Side-chain swaps in a minibinder against an Alcanivorax integron gene cassette protein

The starting design is an 86-residue helical minibinder, set against an integron gene cassette protein from Alcanivorax. All structures and outcomes here are predictions from a structural model, and none has been measured.

Target sequence: MDVIAALIELKPNSDNEVHDWKAFIENHKEQALESLRAEGVCVESWFSLALEGKDYLLCYMRADSIKQSQHVMADSSNPVDTRHRQFKENAWVWGGQVKTELLVDLATETDEQKSRR

Starting design: DIEMLKKVRKFLFEAAMKADEDSELSQEIKELAKEIMKLLAKAAGAKDDKEKRDLILRIADRFFNLNMLLQDLQEEQKEKKKKKKQ

Predicted starting complex, target first:
């Protein structure tokens, strides 16, 4: 199990793009979940925040292998993954991603509980 | 748009130079940089606007992944530097 979090700097005036992306994912939730299953992603959460006058997203992920998830996503042609790539190109600052270091990871649910689905 | 593509090309060249060691991480960086260069060549030759746009999106996605790997490489190099000071 890999656990990561990354801070993603957003371009100025990205509020509409973030809202449109959120609405798209919510309207295509089952397809988004299928994409996560194909990537081996158990949890993917996105948060927004402002820090020192800039807008960011925080991405939190739990996956079998983040490296494998990136390979699957890179080759995917389904509409949900295509929309996600469009969101990145439209709203993310190139080179504005900051990787975090995992210090403590505590979870009360086991991988067996996730696998029963 | 053209200025962003120039930045990507410069970044790929610098990434290849930094990934000079024979390590698993360095090989991943080189392979990803090669993929991006192939996509850049396809995008330059594409005549269909939809195909060109799709290629640009795939380049951007891989660029974000490459940036993360380069941060991992910087951390790996810091650890080697600490060991040499012992």
């Amino acid at each position: 199990m890999d656990v990561i979090a990354a801070l993603i700097e957003l371009k100025p005036n990205s509020d509409n793009e973030v809202h449109d992306w959120k609405a798209f994912i919510e309207n295509h939730k089952e397809q988004a979940l299928e994409s996560l299953r194909a990537e081996g992603v158990c949890v993917e959460s996105w948060f927004s925040l402002a820090l020192e006058g800039k807008d960011y997203l925080l991405c939190y992920m739990r996956a079998d292998s983040i490296k494998q998830s990136q390979h699957v996503m890179a080759d995917s042609s389904n509409p949900v993954d295509t929309r996600h790539r469009q969101f990145k190109e439209n709203a993310w600052v190139w080179g504005g991603q900051v990787k975090t270091e995992l210090l403590v990871d505590l979870a009360t649910e086991t991988d067996e509980q996730k696998s029963r689905r | 748009d053209i200025e962003m593509l120039k930045k990507v090309r410069k970044f790929l060249f610098e990434a290849a130079m930094k990934a000079d060691e024979d390590s698993e991480l360095s090989q991943e960086i080189k392979e990803l940089a090669k993929e991006i260069m192939k996509l850049l060549a396809k995008a330059a030759g594409a005549k269909d606007d939809k195909e060109k746009r799709d290629l640009i999106l795939r380049i951007a996605d891989r660029f974000f992944n490459l940036n993360m790997l380069l941060q991992d490489l910087q951390e790996e190099q810091k650890e080697k530097k600490k060991k040499k000071k012992q």

The binder meets the target mainly through helix 3. Its R53, L57, R58 and D61 face the target helix carrying R85, Q86, K88 and E89, while R58 and R62 reach the stretch from target A74 to S77. Binder F64 lies among target K88, W92, W94 and Q97, and binder M4, V8, A60 and F63 also touch W94. Further along, binder N67, M68, Q71 and D72 follow the target strand bearing Q97 and K99. From helix 2, binder E28 forms a salt bridge with target K67.

Every swap is in the binder, and each trial is compared with the parent, the best design so far.

Trial 1, L57→H/D61→E/R62→H: probably a worse binder than the parent. In the parent, L57 rests against target R85, Q86 and E89, D61 pairs with target K88, and R62 pairs with target D75. Histidine is more polar than leucine and, unlike arginine, mostly uncharged, while glutamate holds its charge further out than aspartate. The variant has no reliable placement, and any of these swaps could be responsible.

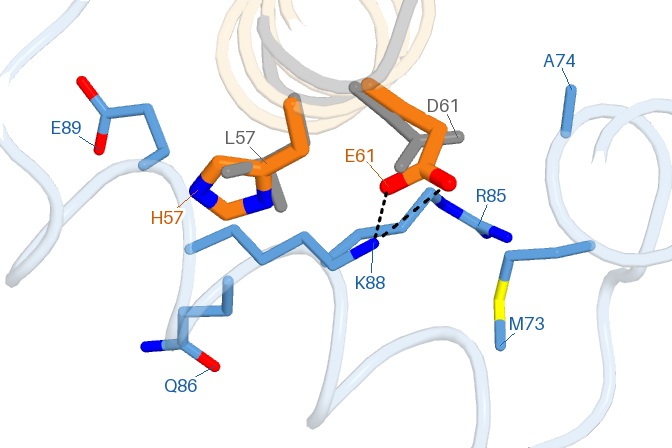
D61→E and L57→H near target R85, Q86, K88 and E89, with old side chains in gray, new ones in orange and target residues in blue. Here and below, any dashes link polar atoms that lie close in one sampled model; the discussion ignores those that don't recur across predictions.

Trial 2 is N67→Y, and the modelled interface binds about as well as the parent's. The asparagine's hydrogen bond to the backbone of target Q97 gives way to one with the G95 backbone, and the ring lies against target W94, G95 and Q97. Binder M4 and V8 lose their hold on W94, however, which may cancel the gain. The parent stays.

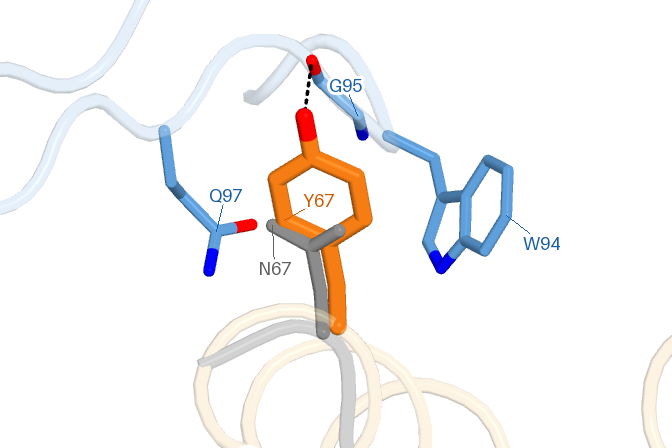
N67→Y beside target W94, G95 and Q97.

The Q71→T variant of trial 3 will presumably bind more weakly than the parent. Q71 hydrogen-bonds to the backbone of target Q97 and K99, and with threonine the model finds no dependable pose. A short side chain branched next to the backbone may fail to reach the strand, and it also suits a helix less well.

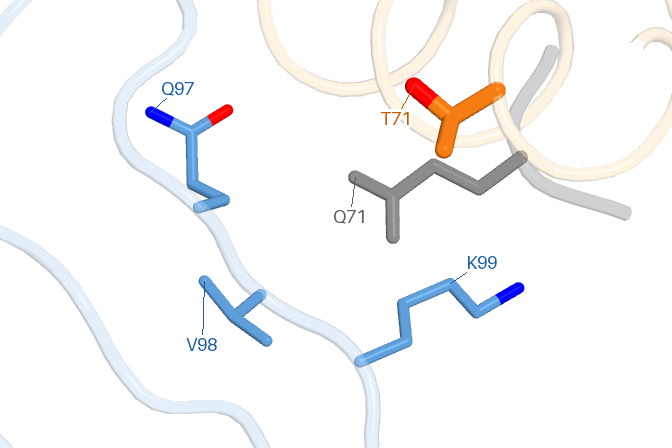
Q71→T beside target Q97, V98 and K99.

Trial 4, R58→I, is predicted to perform worse against the target than the parent. R58 hydrogen-bonds to target S77 and the backbone of A74 and S76, and lies against R85 despite their like charges. Isoleucine removes that repulsion but cannot make side-chain hydrogen bonds. The pose becomes uncertain, suggesting that the bonds are worth more than the repulsion costs.

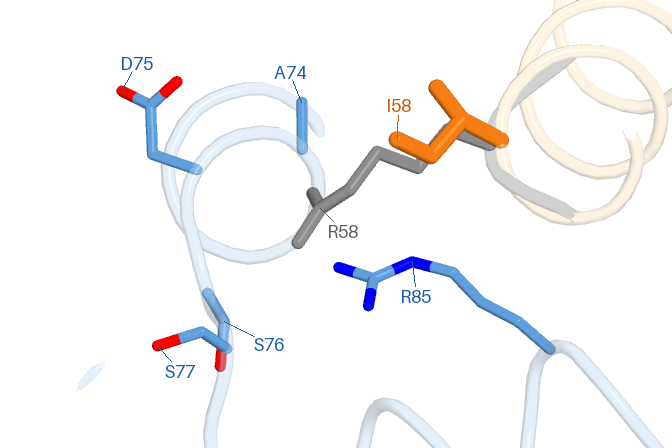
R58→I near target A74, S76, S77 and R85.

With E28→Q/D61→I/N67→Y in trial 5, the binder is expected to hold the target more loosely, and its position is unresolved. The first two swaps remove the acids that pair with target K67 and K88. Since N67→Y alone is neutral, those lost charges are the likelier cause, though their shares cannot be separated.

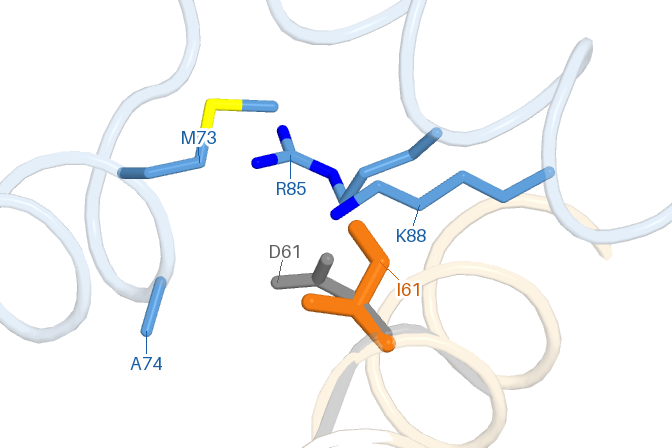
D61→I, laid onto the parent's pose, near target M73, A74, R85 and K88.

According to the prediction, the A60→V variant of trial 6 binds better than the parent. Alanine touches target W94, whereas valine rests against target E89. Elsewhere, binder M68 gains contact with target Q97, D1 is no longer close to the like charge of target E89, and N65 leaves target Q70. A little more nonpolar bulk may seat helix 3 more snugly. This variant becomes the parent.

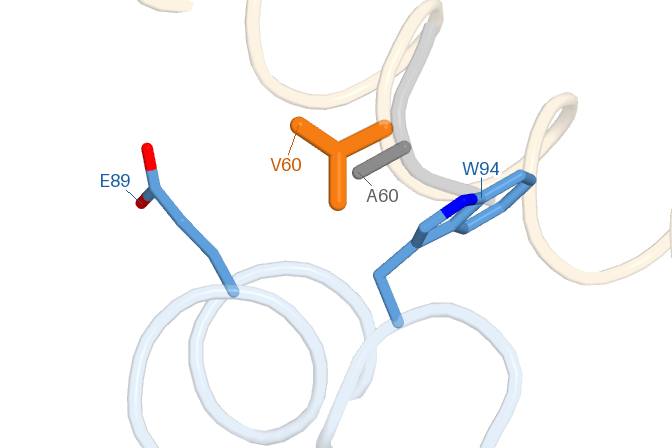
A60→V with target E89 and W94.

Trial 7, R58→K/V60→L/E75→K: probably a much worse binder, and one the model cannot place with confidence. Lysine keeps the charge at 58 but lacks arginine's broad hydrogen-bonding head, which plausibly matters at target A74, S76 and S77. Leucine may also crowd the space that valine fills beside target E89. Binder E75 has no stable contact to lose. No single swap can be assigned the drop.

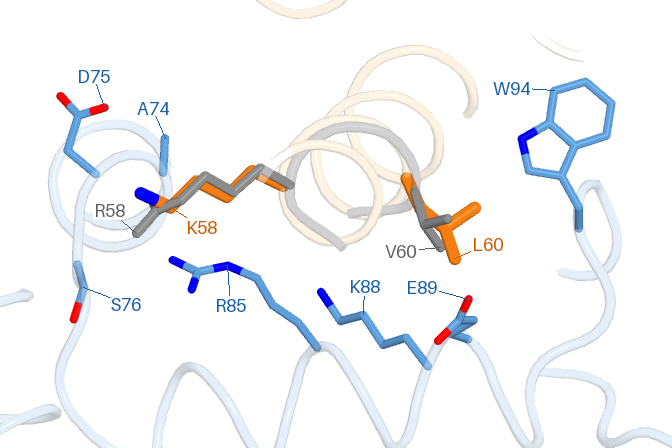
R58→K and V60→L near target A74, S76, R85, E89 and W94.

For F64→Y, trial 8, the interface is predicted to bind far worse. The parent's F64 sits among target K88, W92, W94 and Q97, with a backbone hydrogen bond to Q97. Tyrosine adds only a hydroxyl, yet no trustworthy pose remains. The likely reading is that this pocket has neither room nor a partner for a polar group at the ring's tip.

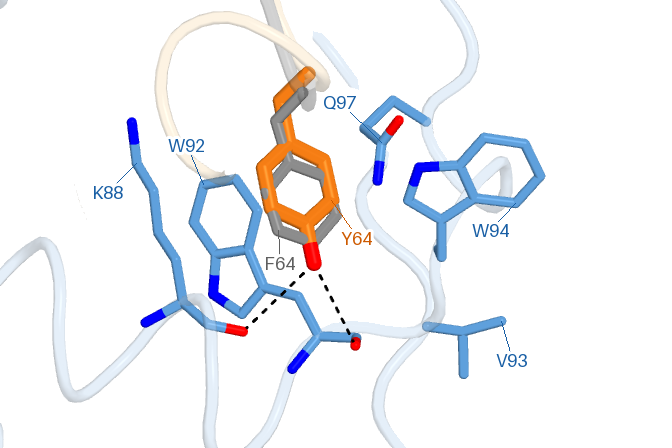
F64→Y among target K88, W92, V93, W94 and Q97.

Trial 9, E28→D/F64→Y/Q71→H, will presumably bind far more weakly than the parent, and its docking is uncertain. Aspartate shortens the reach toward target K67, and histidine changes the group that bonds to the target's Q97 and K99 backbone. F64→Y alone gives a large drop, so little is learned about its companions except that they do not rescue it.

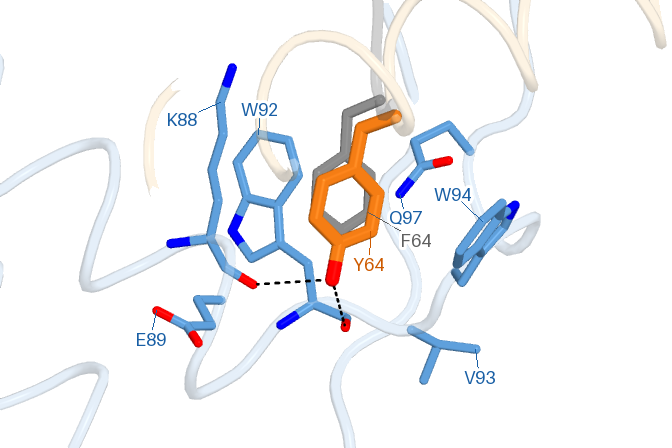
F64→Y with target K88, E89, W92, W94 and Q97.

In trial 10, I56→L/L57→M/E75→Q is expected to perform worse than the parent. Methionine at 57 keeps contact with target Q86 but gives up R85 and E89, and leucine at 56 loses a marginal touch on target E89. Position 75 stays out of steady contact, while binder N67 gains a hydrogen bond to target Q97. Thinner packing along the target helix is a plausible cause, as branched leucine may fill position 57 better than flexible methionine.

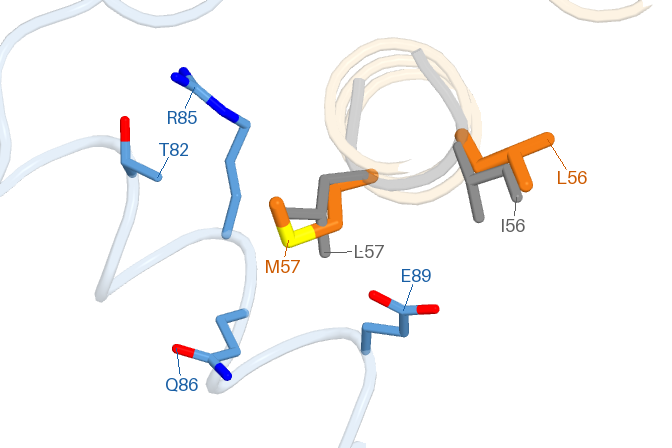
L57→M and I56→L near target T82, R85, Q86 and E89.

Once N65→D is made in trial 11, the binder is predicted to grip the target more tightly. The parent's asparagine has no lasting contact, but aspartate touches target Q70 and hydrogen-bonds to it. A carboxylate is a strong acceptor for a glutamine amide, which may explain the gain. It comes even though binder R62 loses its salt bridge to target D75 and its bond to the A74 backbone. D65 is carried forward.

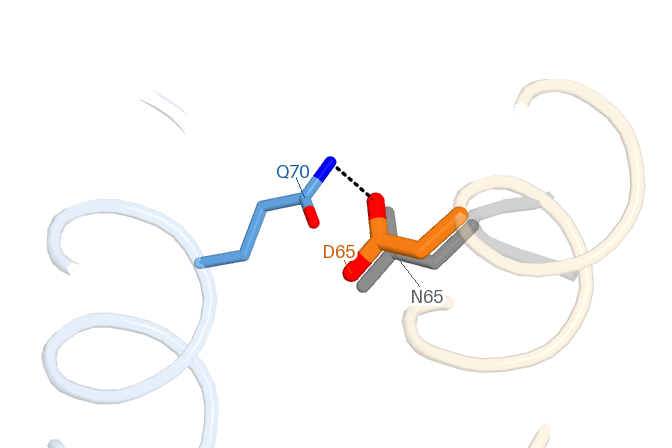
N65→D beside target Q70.

The model has trial 12, R53→Y/L57→P/R58→Q, binding far worse than the parent, with no settled pose. Tyrosine cannot keep R53's salt bridge to target E89, and glutamine is a shorter, neutral stand-in for R58's hydrogen bonds. Proline replaces L57's packing surface and is likely to distort helix 3. Each could contribute.

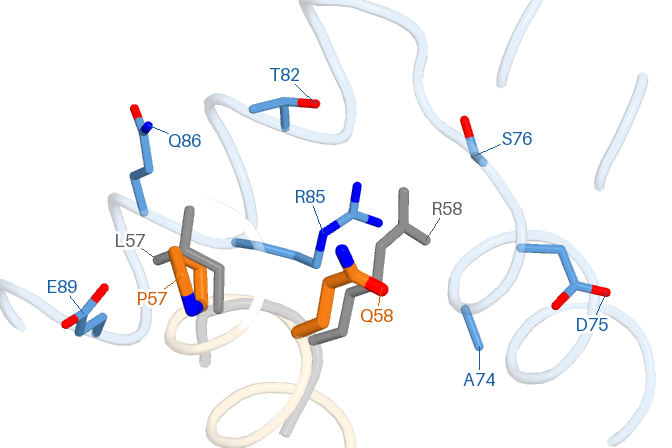
R58→Q and L57→P near target A74, S76, R85, Q86 and E89.

Trial 13, S23→T/N67→Q/Q71→L: probably a better binder. Glutamine at 67 trades a hydrogen bond to target Q97 for one to the G95 backbone, while resting on Q97. Leucine at 71 gives up the backbone bonds and packs against Q97 instead, and binder V60 gains contact with target K88. Loop position 23 makes no steady contact either way. Set beside Q71→T, this suggests that position 71 needs reach more than polarity, though the gain belongs to the set. All three swaps enter the parent.

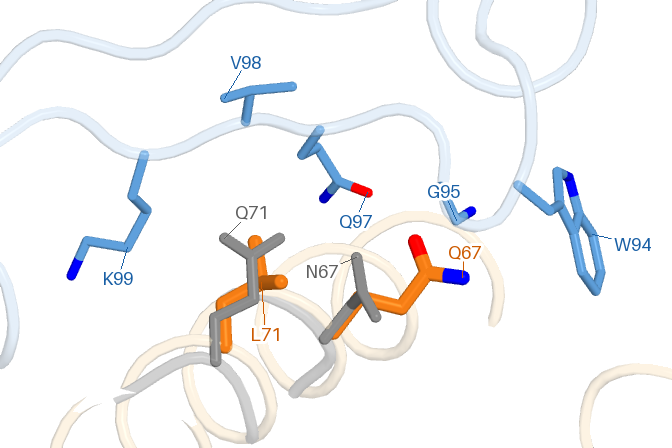
N67→Q and Q71→L along target W94, G95, Q97 and K99.

For the V60→D/D61→Y/F63→I variant of trial 14, the computed interface binds far worse and has no reliable arrangement. Aspartate at 60 would put a negative charge next to target E89. Tyrosine at 61 removes the salt bridge to target K88 and adds bulk near M73 and R85, and isoleucine at 63 takes an aromatic ring away from target W94. The large loss may reflect any or all of these.

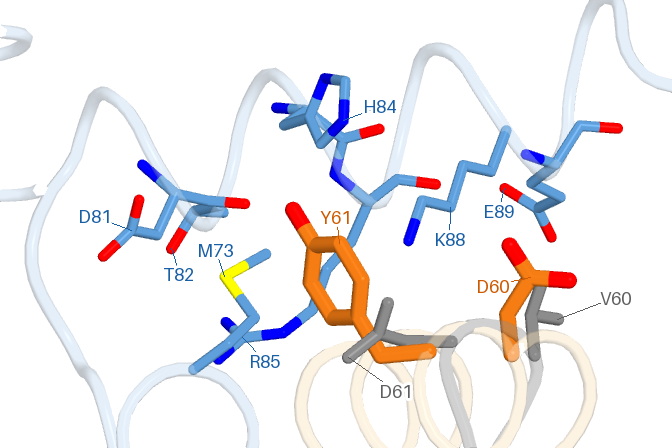
D61→Y and V60→D, laid onto the parent's pose, near target M73, R85, K88 and E89.

Trial 15, the reversal Q67→N, will presumably bind on par with the parent. The hydrogen bond moves from the backbone of target G95 back to Q97, and packing on Q97 persists. Either amide seems to serve, so the gain in trial 13 more likely comes from Q71→L or S23→T, with the leucine favored because it touches the target. The parent keeps Q67.

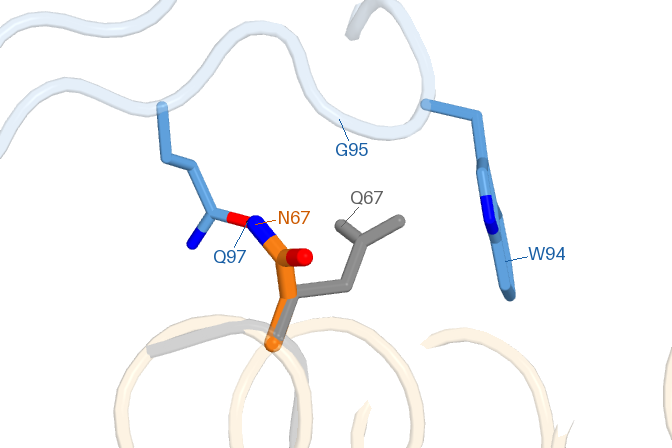
Q67→N beside target W94, G95 and Q97.

In trial 16, K6→R/L12→A/L40→I is predicted to perform better than the parent. These positions, in helices 1 and 2, have no steady contact with the target before or after. Binder V60 even loses target K88, and D61 loses target M73, so the contacts do not explain the gain. A change in how the binder's own helices pack is one possibility. The swaps are kept.

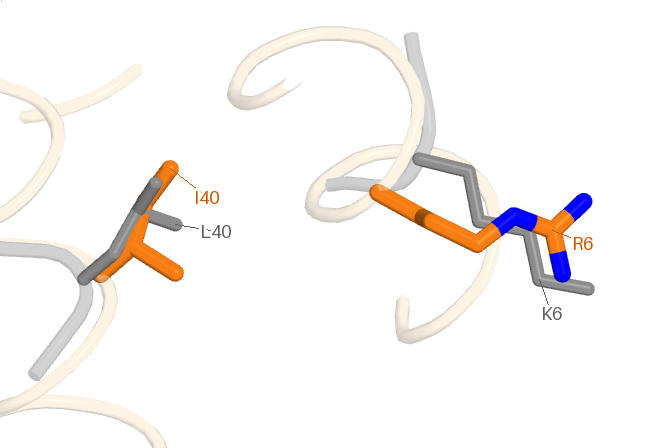
K6→R and L40→I, with no target residue close enough to be drawn.

With M68→F in trial 17, the binder is expected to hold the target much as before. Methionine lies against target Q97 and K99, whereas the ring keeps Q97, leaves K99 and reaches target A6 and I8. One patch of packing appears to be exchanged for another of similar worth, and M68 stays.

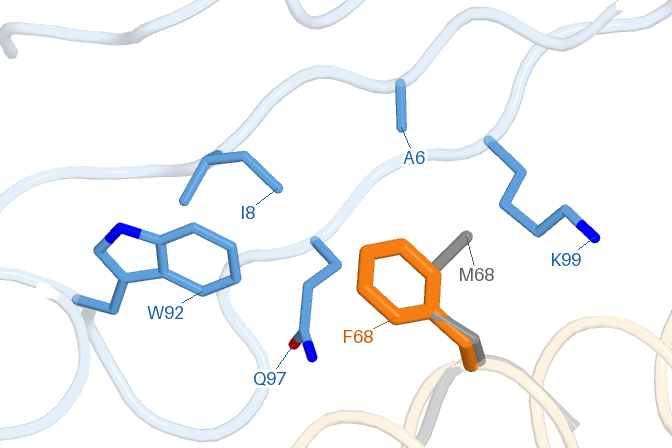
M68→F near target A6, I8, Q97 and K99.

The best design overall is the trial 16 variant, which carries K6→R/L12→A/S23→T/L40→I/A60→V/N65→D/N67→Q/Q71→L. It is predicted to bind far better than the starting design, with a confidently modelled interface.

Final design: DIEMLRKVRKFAFEAAMKADEDTELSQEIKELAKEIMKLIAKAAGAKDDKEKRDLILRIVDRFFDLQMLLLDLQEEQKEKKKKKKQ

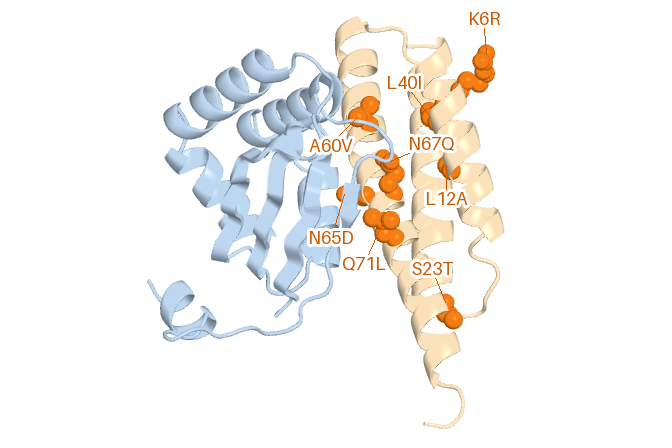
The final complex, with the target in pale blue, the binder in pale orange and the side chains that differ from the start as orange spheres.

For this target, the predictions favor an intact helix 3 with phenylalanine at 64, set against target W92 and W94, and arginine at 58 to hydrogen-bond with target A74, S76 and S77. Binder M4, K7, V8 and F63 add packing around W94. Valine is preferred to alanine at 60, and aspartate to asparagine at 65, opposite target Q70. On the evidence of combined swaps only, the predictions also favor leucine at 57 and 71, and keeping the charged pairs: binder D61 with target R85 and K88, R53 with target E89, and E28 with target K67. Binder D72 pairs with target K99 but is untested.

There is latitude at 67, where asparagine, glutamine and tyrosine fare alike, and at 68, which accepts methionine or phenylalanine. The predictions argue most clearly against tyrosine at 64, isoleucine at 58 and threonine at 71. Less directly, they discourage other replacements for R58, leucine or an acid at 60, the loss of aspartate at 61, and proline within helix 3.